# Substitutions in a nanobody modelled against YabP

The target is the sporulation protein YabP from Oscillospiraceae, or possibly one domain of it. The site consists mostly of β-strands, where hydrophobic side chains lie beside polar and acidic ones. The binder is a 120-residue nanobody with three binding loops, CDR1 to CDR3. All structures and outcomes here are predicted by a model, and none is measured.

Target sequence: MSEALMHDIVIENRKRLSATGIQNVDSYEDDCIVAQSECGEIVIKGHELKISRLSVETGDMTVDGNIDSVSYNAPKVSGSFFSRVFK

Starting nanobody: QVQLVESGGGLVQAGGSLRLSCAASGFSSRILLMAWYRQAPGKQRELVAAIYVAEDTEYADFVKGRFTISRGNAKNTVYLQMNSLSVEDTAVYYCATPENPFRPDSRYYWGQGTQVTVSS

Here is the predicted structure of the unmutated complex.
């Protein structure tokens, strides 16, 4: 079986975000959710954000609300010229 | 400093009710999973109920609908409403939360416990 990634995100109408491969939720506020995944740190920004489903067994998470942006943060080392070039 | 404080325990007659409270402090964010455990003399500590940040709940089989876990209005506060108590429910009740609920081997933070005693 081919497993390209252990992490997926689907955003529906910017009102619902469904994610897989979540390893932790570091911060949960009405306008910002920060989670950890196999693919790095995920920052979800928006308004009236609510985690409507969270399965710690499967790593599935659903966020409802108004979603403005989703970004990934790599460790500073992974974004560094030296780290990326010499690995 | 991380701290879990239970309250609401006491002596109650069989068939009665109690409401336990747990307040967590020293956590920088909302707690993803808060749980109640209990330990009776001579027995191992056992899960009673758990509530996730998304409001999903889990109950041990012995609860049989008699207990309800809920989240309070105050941040990181949970309750355990215990109805139809019997002498088998006599135990020290602990509030607990895993450091990382996504890991089955996660370390837990524990409160000091509150005694519940059910008399016949």
């Amino acid at each position: 079986m081919s497993e390209a990634l252990m992490h997926d995100i689907v955003i529906e109408n910017r009102k619902r975000l469904s994610a897989t491969g979540i390893q932790n939720v570091d911060s949960y506020e009405d306008d910002c959710i920060v989670a950890q995944s196999e693919c790095g740190e995920i920052v979800i920004k928006g308004h009236e954000l609510k985690i409507s489903r969270l399965s710690v067994e499967t790593g599935d998470m659903t966020v409802d609300g108004n979603i403005d942006s989703v970004s990934y943060n790599a460790p500073k080392v992974s974004g560094s010229f030296f780290s990326r070039v010499f690995k | 400093q991380v701290q879990l404080v239970e309250s609401g325990g006491g002596l109650v007659q069989a068939g009665g009710s109690l409401r336990l409270s747990c307040a967590a402090s020293g956590f920088s964010s909302r707690i993803l999973l808060m749980a109640w455990y209990r330990q009776a003399p001579g027995k191992q500590r056992e899960l009673v109920a758990a509530i996730y940040v998304a409001e999903d709940t889990e109950y041990a089989d012995f609860v049989k609908g008699r207990f309800t876990i809920s989240r309070g209005n105050a941040k990181n506060t949970v309750y355990l409403q215990m109805n139809s108590l019997s002498v088998e429910d006599t135990a020290v009740y602990y509030c607990a939360t895993p450091e990382n609920p996504f890991r089955p081997d996660s370390r837990y933070y524990w409160g000091q416990g509150t005694q519940v005693t059910v008399s016949s």

Numbering runs sequentially along each chain, without an antibody scheme. Each design is built on and compared with the template, the best design so far.

## Design 1: R30L

Binder R30 in CDR1 rests against target Y28, hydrogen-bonds to its backbone and forms a salt bridge with target D30. For R30L, the model expects binding to fall. No reliable pose emerges, but leucine cannot make either polar contact, which may explain the loss.

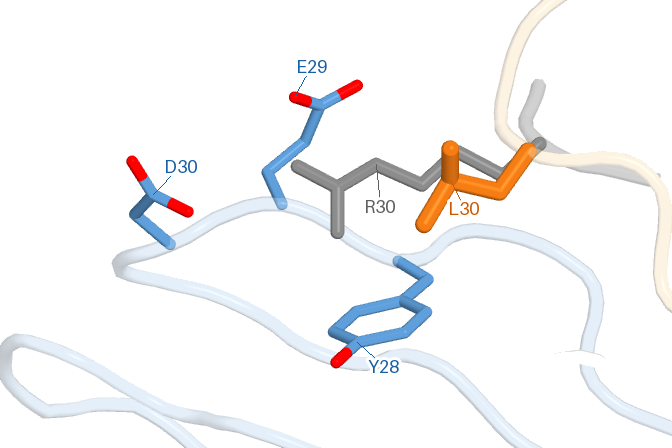
R30L overlaid on the template pose, with the old side chain gray, the new one orange and target Y28, E29 and D30 blue. These views use one predicted model apiece and draw its polar contacts as dashes; the discussion ignores those that don't recur across predictions.

## Design 2: L32Y+D56F

Binder L32 in CDR1 contacts target V25, while D56 in CDR2 grazes target L54. The predicted consequence of L32Y+D56F is a loss of binding. The pose is uncertain. The rings may be too bulky, though their effects cannot be separated.

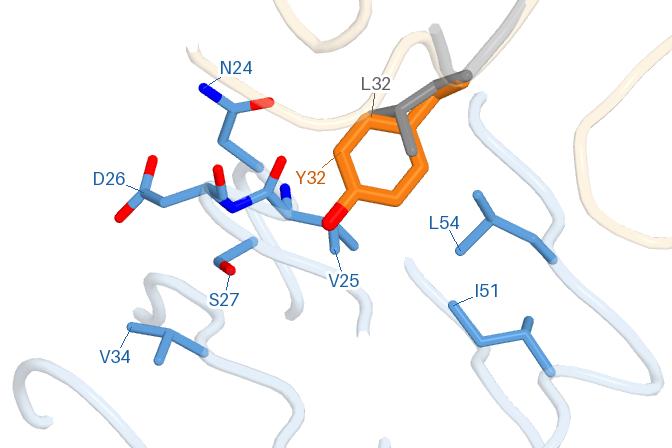
L32Y overlaid on the template pose near target V25, I51 and L54.

## Design 3: D56N

Binder D56, in marginal contact with target L54, now changes alone. Versus the template, D56N is predicted to bind better, and it is carried forward. N56 has no lasting contact, while binder R30 gains a hydrogen bond to target Y28. Contacts at position 56 itself do not explain the gain.

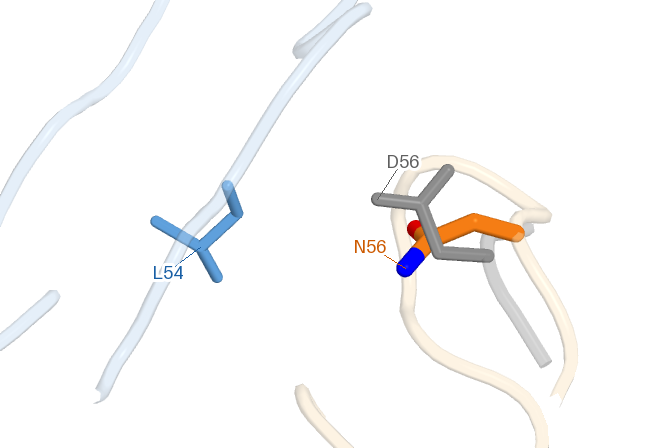
D56N beside target L54.

## Design 4: V53L

Binder V53 in CDR2 sits against target Y28 and I51. Here V53L sharply lowers modelled binding. The model cannot place the binder confidently, suggesting that this spot has little room for a longer side chain.

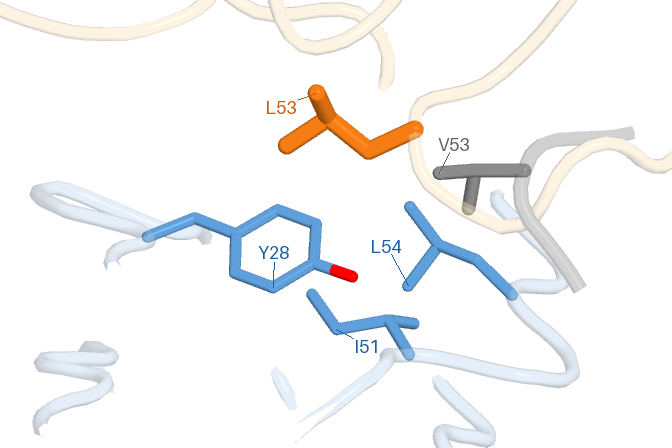
V53L with target Y28, I51 and L54.

## Design 5: N100G

Binder N100 in CDR3 brushes target Q23 and N24. Swapping in glycine is expected to leave a much weaker binder. There is no dependable pose. Such light contacts hardly explain the drop, so asparagine may also support the loop's shape.

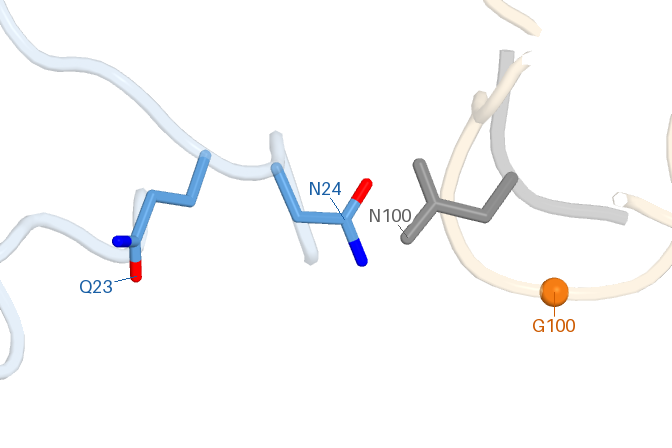
N100G overlaid on the template pose near target Q23 and N24.

## Design 6: L32F

Binder L32 lies against target V25. The model estimates that L32F diminishes binding. The pose is unresolved. Since phenylalanine is also hydrophobic, size or shape is the likely problem, as it may be for tyrosine in design 2.

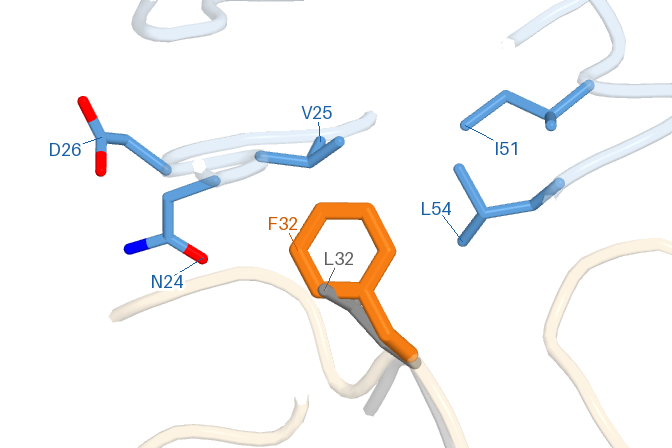
L32F overlaid on the template pose near target V25, I51 and L54.

## Design 7: R30W+Y52L+P101V

Binder R30 engages target Y28 and D30, while Y52 in CDR2 and P101 in CDR3 both contact target V56. For R30W+Y52L+P101V, the model expects binding to rise, and all three enter the template.

W30 lies against target Y28 and E29, makes a backbone-to-backbone hydrogen bond with Y28 and hydrogen-bonds to D30. Binder L52 meets target L54, and V101 keeps the contact with target V56. Binder L32 also reaches target L54 and S29 gains a hydrogen bond to target S27, while binder A54 loses its packing against target I51. Better hydrophobic cover of target L54 may help, but no single substitution can take the credit.

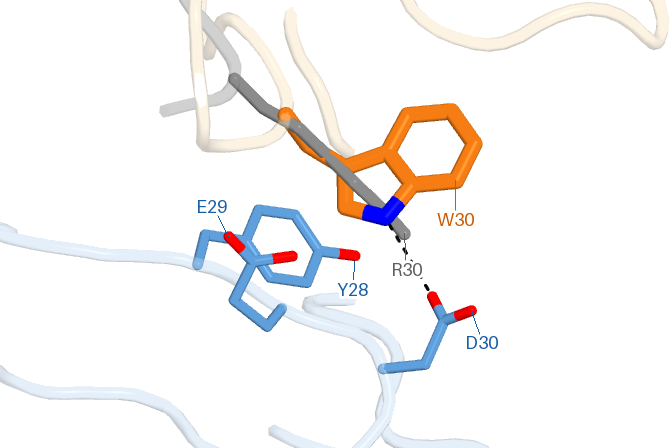
R30W with target Y28, E29 and D30.

## Design 8: W30R+E58N

Binder W30 touches target Y28, E29 and D30, whereas E58 in CDR2 has no stable partner. The computed consequence of W30R+E58N is a gain in binding, and this becomes the template.

R30 keeps the backbone pairing with target Y28, restores the salt bridge to D30 and adds hydrogen bonds to Y28 and the backbone of target L49. Binder N100 gains a hydrogen bond to target N24, while S29 loses its bond to target S27. Arginine plausibly suits this acidic patch. E58N may also ease repulsion, since binder E58 lies near target E57 in the starting complex. Neither effect is isolated.

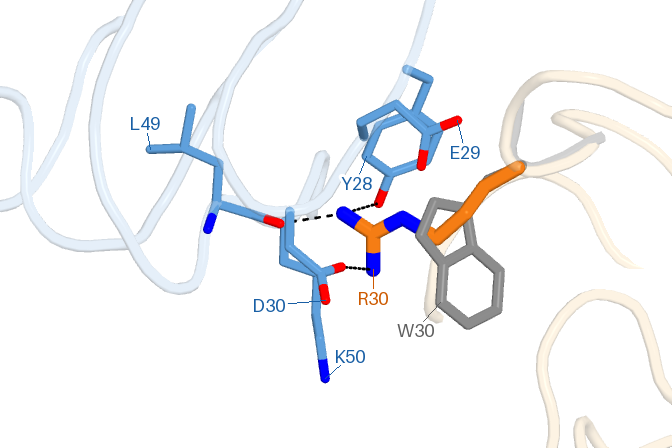
W30R with target Y28, E29, D30, L49 and K50.

## Design 9: I31L

Binder I31 in CDR1 makes no persistent target contact. Versus the template, I31L is predicted to bind better, and it is kept. L31 makes none either, so contacts do not explain the result. It may help position its neighbours R30 and L32.

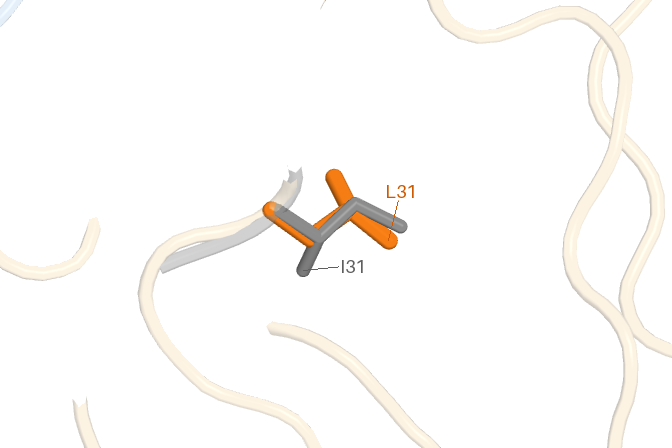
I31L, with no target residue close enough to draw.

## Design 10: N56D

Binder N56, which only skims target L54, reverts to aspartate. Here N56D keeps modelled binding about steady, and the template retains asparagine. D56 has no lasting contact. The benefit of asparagine in design 3 may depend on the surrounding sequence, which has since changed.

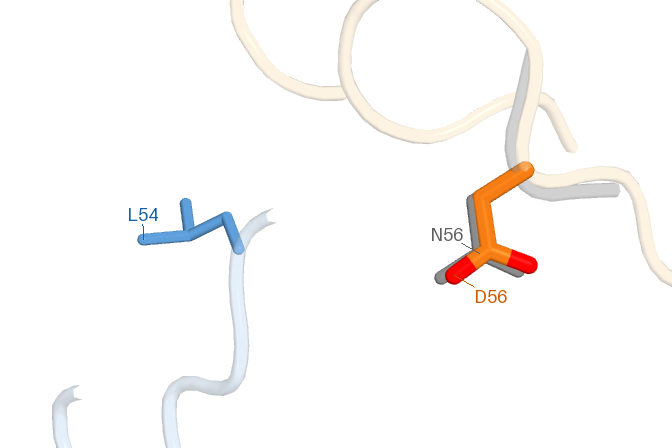
N56D beside target L54.

## Design 11: N100F+F102L

Binder N100 hydrogen-bonds to target N24, and F102 in CDR3 spans target I22, Q23, N24, V25, L54 and V56. Swapping in N100F+F102L is expected to weaken binding greatly. F100 only grazes N24, and L102 keeps every partner except V25. Some CDR1 and CDR2 packing also disappears. Both the missing hydrogen bond and the smaller side chain at 102 may contribute.

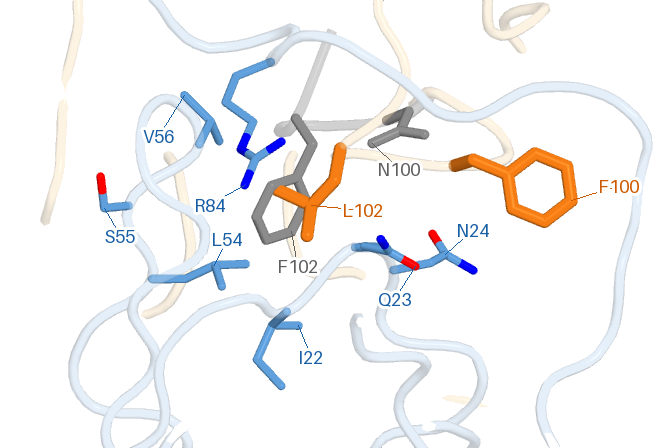
N100F+F102L with target I22, Q23, N24, L54 and V56.

## Design 12: R30F+N100S+F102Y

Binder R30 holds target Y28 through D30, N100 bonds to target N24, and F102 covers the patch around target I22 and V56. The model estimates that R30F+N100S+F102Y severely diminishes binding. No trustworthy pose results. Removing the salt bridge while altering two CDR3 contacts probably disturbs both loops.

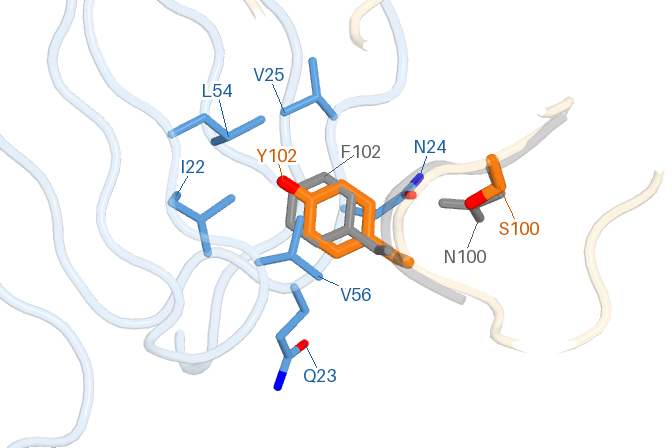
N100S+F102Y with target I22, Q23, N24, V25, L54 and V56.

## Design 13: L52M+V53F+N100Q

Binder L52 contacts target L54, V53 contacts target I51, R53 and L54, and N100 bonds to target N24. For L52M+V53F+N100Q, the model expects binding to fall steeply. The binder's placement is uncertain. Crowding at 53 would agree with design 4, but the other substitutions may share the blame.

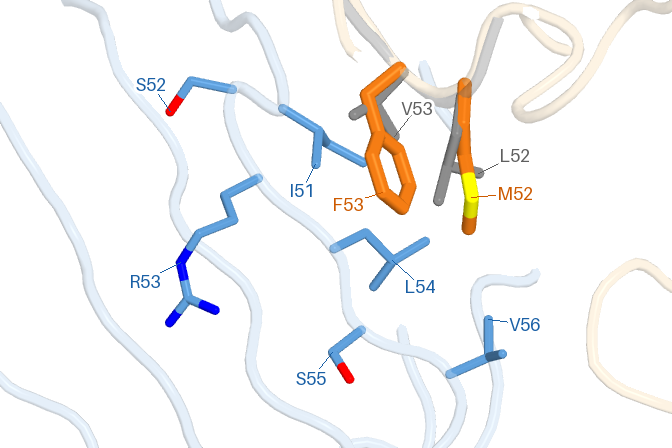
L52M+V53F overlaid on the template pose near target I51 through V56.

## Design 14: F102P

Binder F102 lies across target I22 through V25, L54 and V56. The predicted consequence of F102P is a large loss of binding. The model settles on no clear pose. Proline removes the broad aromatic surface and restricts the backbone, and either could be responsible.

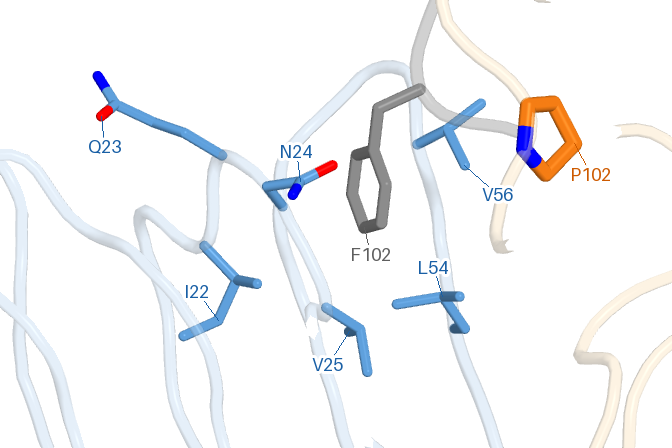
F102P overlaid on the template pose near target I22 through V25, L54 and V56.

## Design 15: R30N+L52D

Binder R30 reaches target Y28, E29, D30 and L49, while L52 rests on target L54. Versus the template, R30N+L52D is predicted to bind far worse. N30 retains packing and hydrogen bonds only with Y28, D52 scarcely reaches L54, and neighbouring CDR2 contacts rearrange. The likely costs are the lost salt bridge and a charge beside a hydrophobic residue.

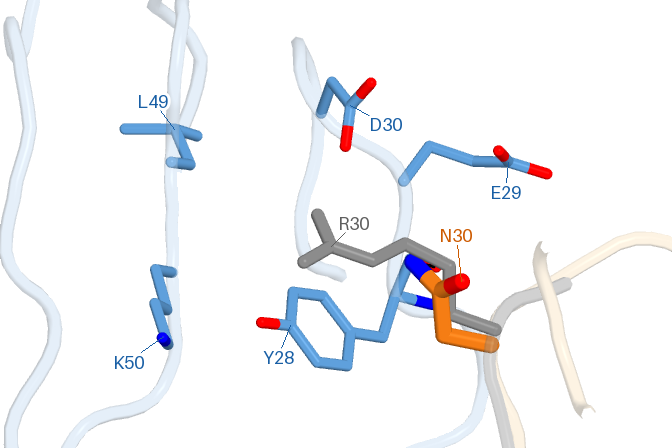
R30N with target Y28, E29, D30, L49 and K50.

## Design 16: L52F

Binder L52 has one partner, target L54. Here L52F leaves modelled binding about the same, so leucine stays. F52 also contacts L54, although binder V53 and A54 lose packing against target R53 and K50, respectively. Position 52 appears to accept either hydrophobic shape.

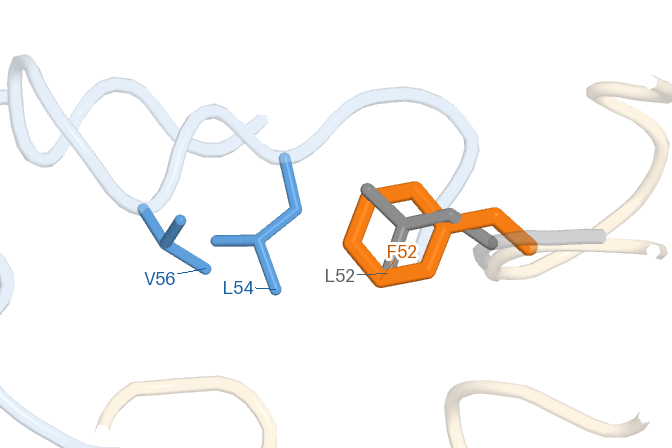
L52F with target L54 and V56.

## Design 17: S29Y+R30T

Binder S29 in CDR1 nestles against target S27 and Y28, beside R30 and its bonds to target Y28, D30 and L49. Swapping in S29Y+R30T is expected to leave a far weaker binder. Y29 finds no stable contact, and T30 touches target V25 instead. Binder framework residue K75 trades its salt bridge with target E29 for contact with Y28, and N100 loses its hydrogen bond. These changes suggest that the binder shifts when CDR1 loses its hold.

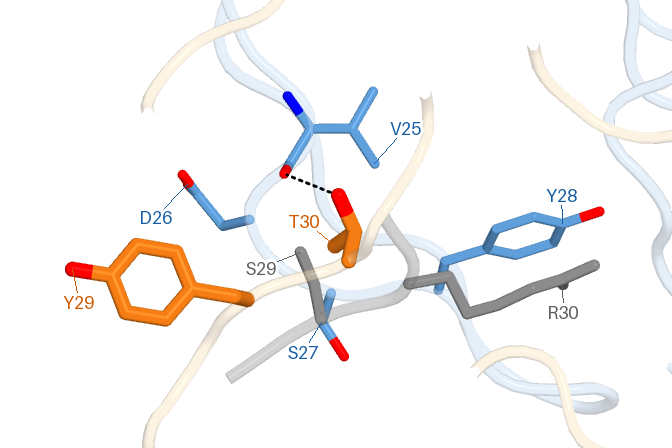
S29Y+R30T near target V25 through Y28, with the template overlaid on the new pose.

## Design 18: L32A

Binder L32 sits among target V25, Y28 and L54. The model estimates that L32A greatly diminishes binding. A32 merely brushes L54, and binder R30 loses a hydrogen bond to Y28. Alanine probably leaves a gap where phenylalanine was too bulky.

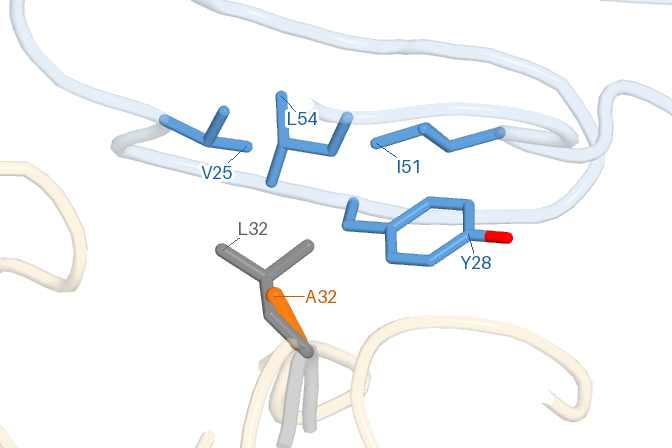
L32A with target V25, Y28, I51 and L54.

## Design 19: L32P+N100G

Binder L32 contacts target V25, Y28 and L54, and N100 bonds to target N24. For L32P+N100G, the model expects binding to fall sharply. No reliable pose is found. N100G alone is already damaging in design 5, and proline may additionally distort CDR1.

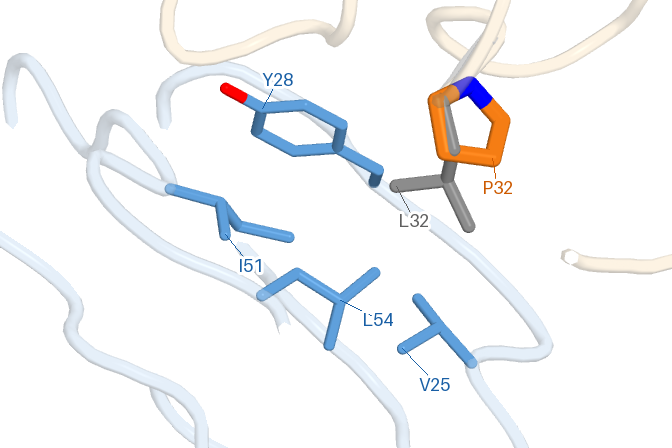
L32P overlaid on the template pose near target V25, Y28, I51 and L54.

## The final template

Design 9 is the best overall and is predicted to bind far better than the start, with a confidently modelled interface. It carries I31L+Y52L+D56N+E58N+P101V, with the original arginine restored at position 30.

Final nanobody: QVQLVESGGGLVQAGGSLRLSCAASGFSSRLLLMAWYRQAPGKQRELVAAILVAENTNYADFVKGRFTISRGNAKNTVYLQMNSLSVEDTAVYYCATPENVFRPDSRYYWGQGTQVTVSS

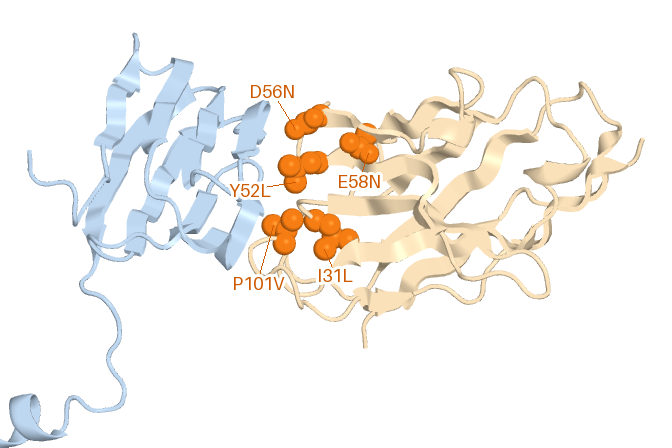
The final complex, with the target pale blue, the binder pale orange and side chains that differ from the start as orange spheres.

## What this target wants from a binder

In CDR1, the predictions favor arginine at 30, which bonds to target Y28 and L49 and pairs with the charge of D30. Tryptophan there also appears in an improved design. They favor leucine at 32, against target V25, Y28 and L54, where both alanine and phenylalanine do worse.

In CDR2, they favor a compact valine at 53 and leucine or phenylalanine at 52, facing target L54. In CDR3, they favor asparagine at 100 for target N24, valine at 101 against target V56, and phenylalanine at 102 across the patch around target I22 and V25. Away from steady contacts, leucine helps at binder position 31, while the case for neutral residues at 56 and 58 is less firm.

The predictions argue against leucine at binder positions 30 and 53, glycine at 100 and proline at 102. Bulk at 29 and a negative charge at 52 also look unfavorable, although that evidence, like the support for valine at 101, comes only from combined substitutions.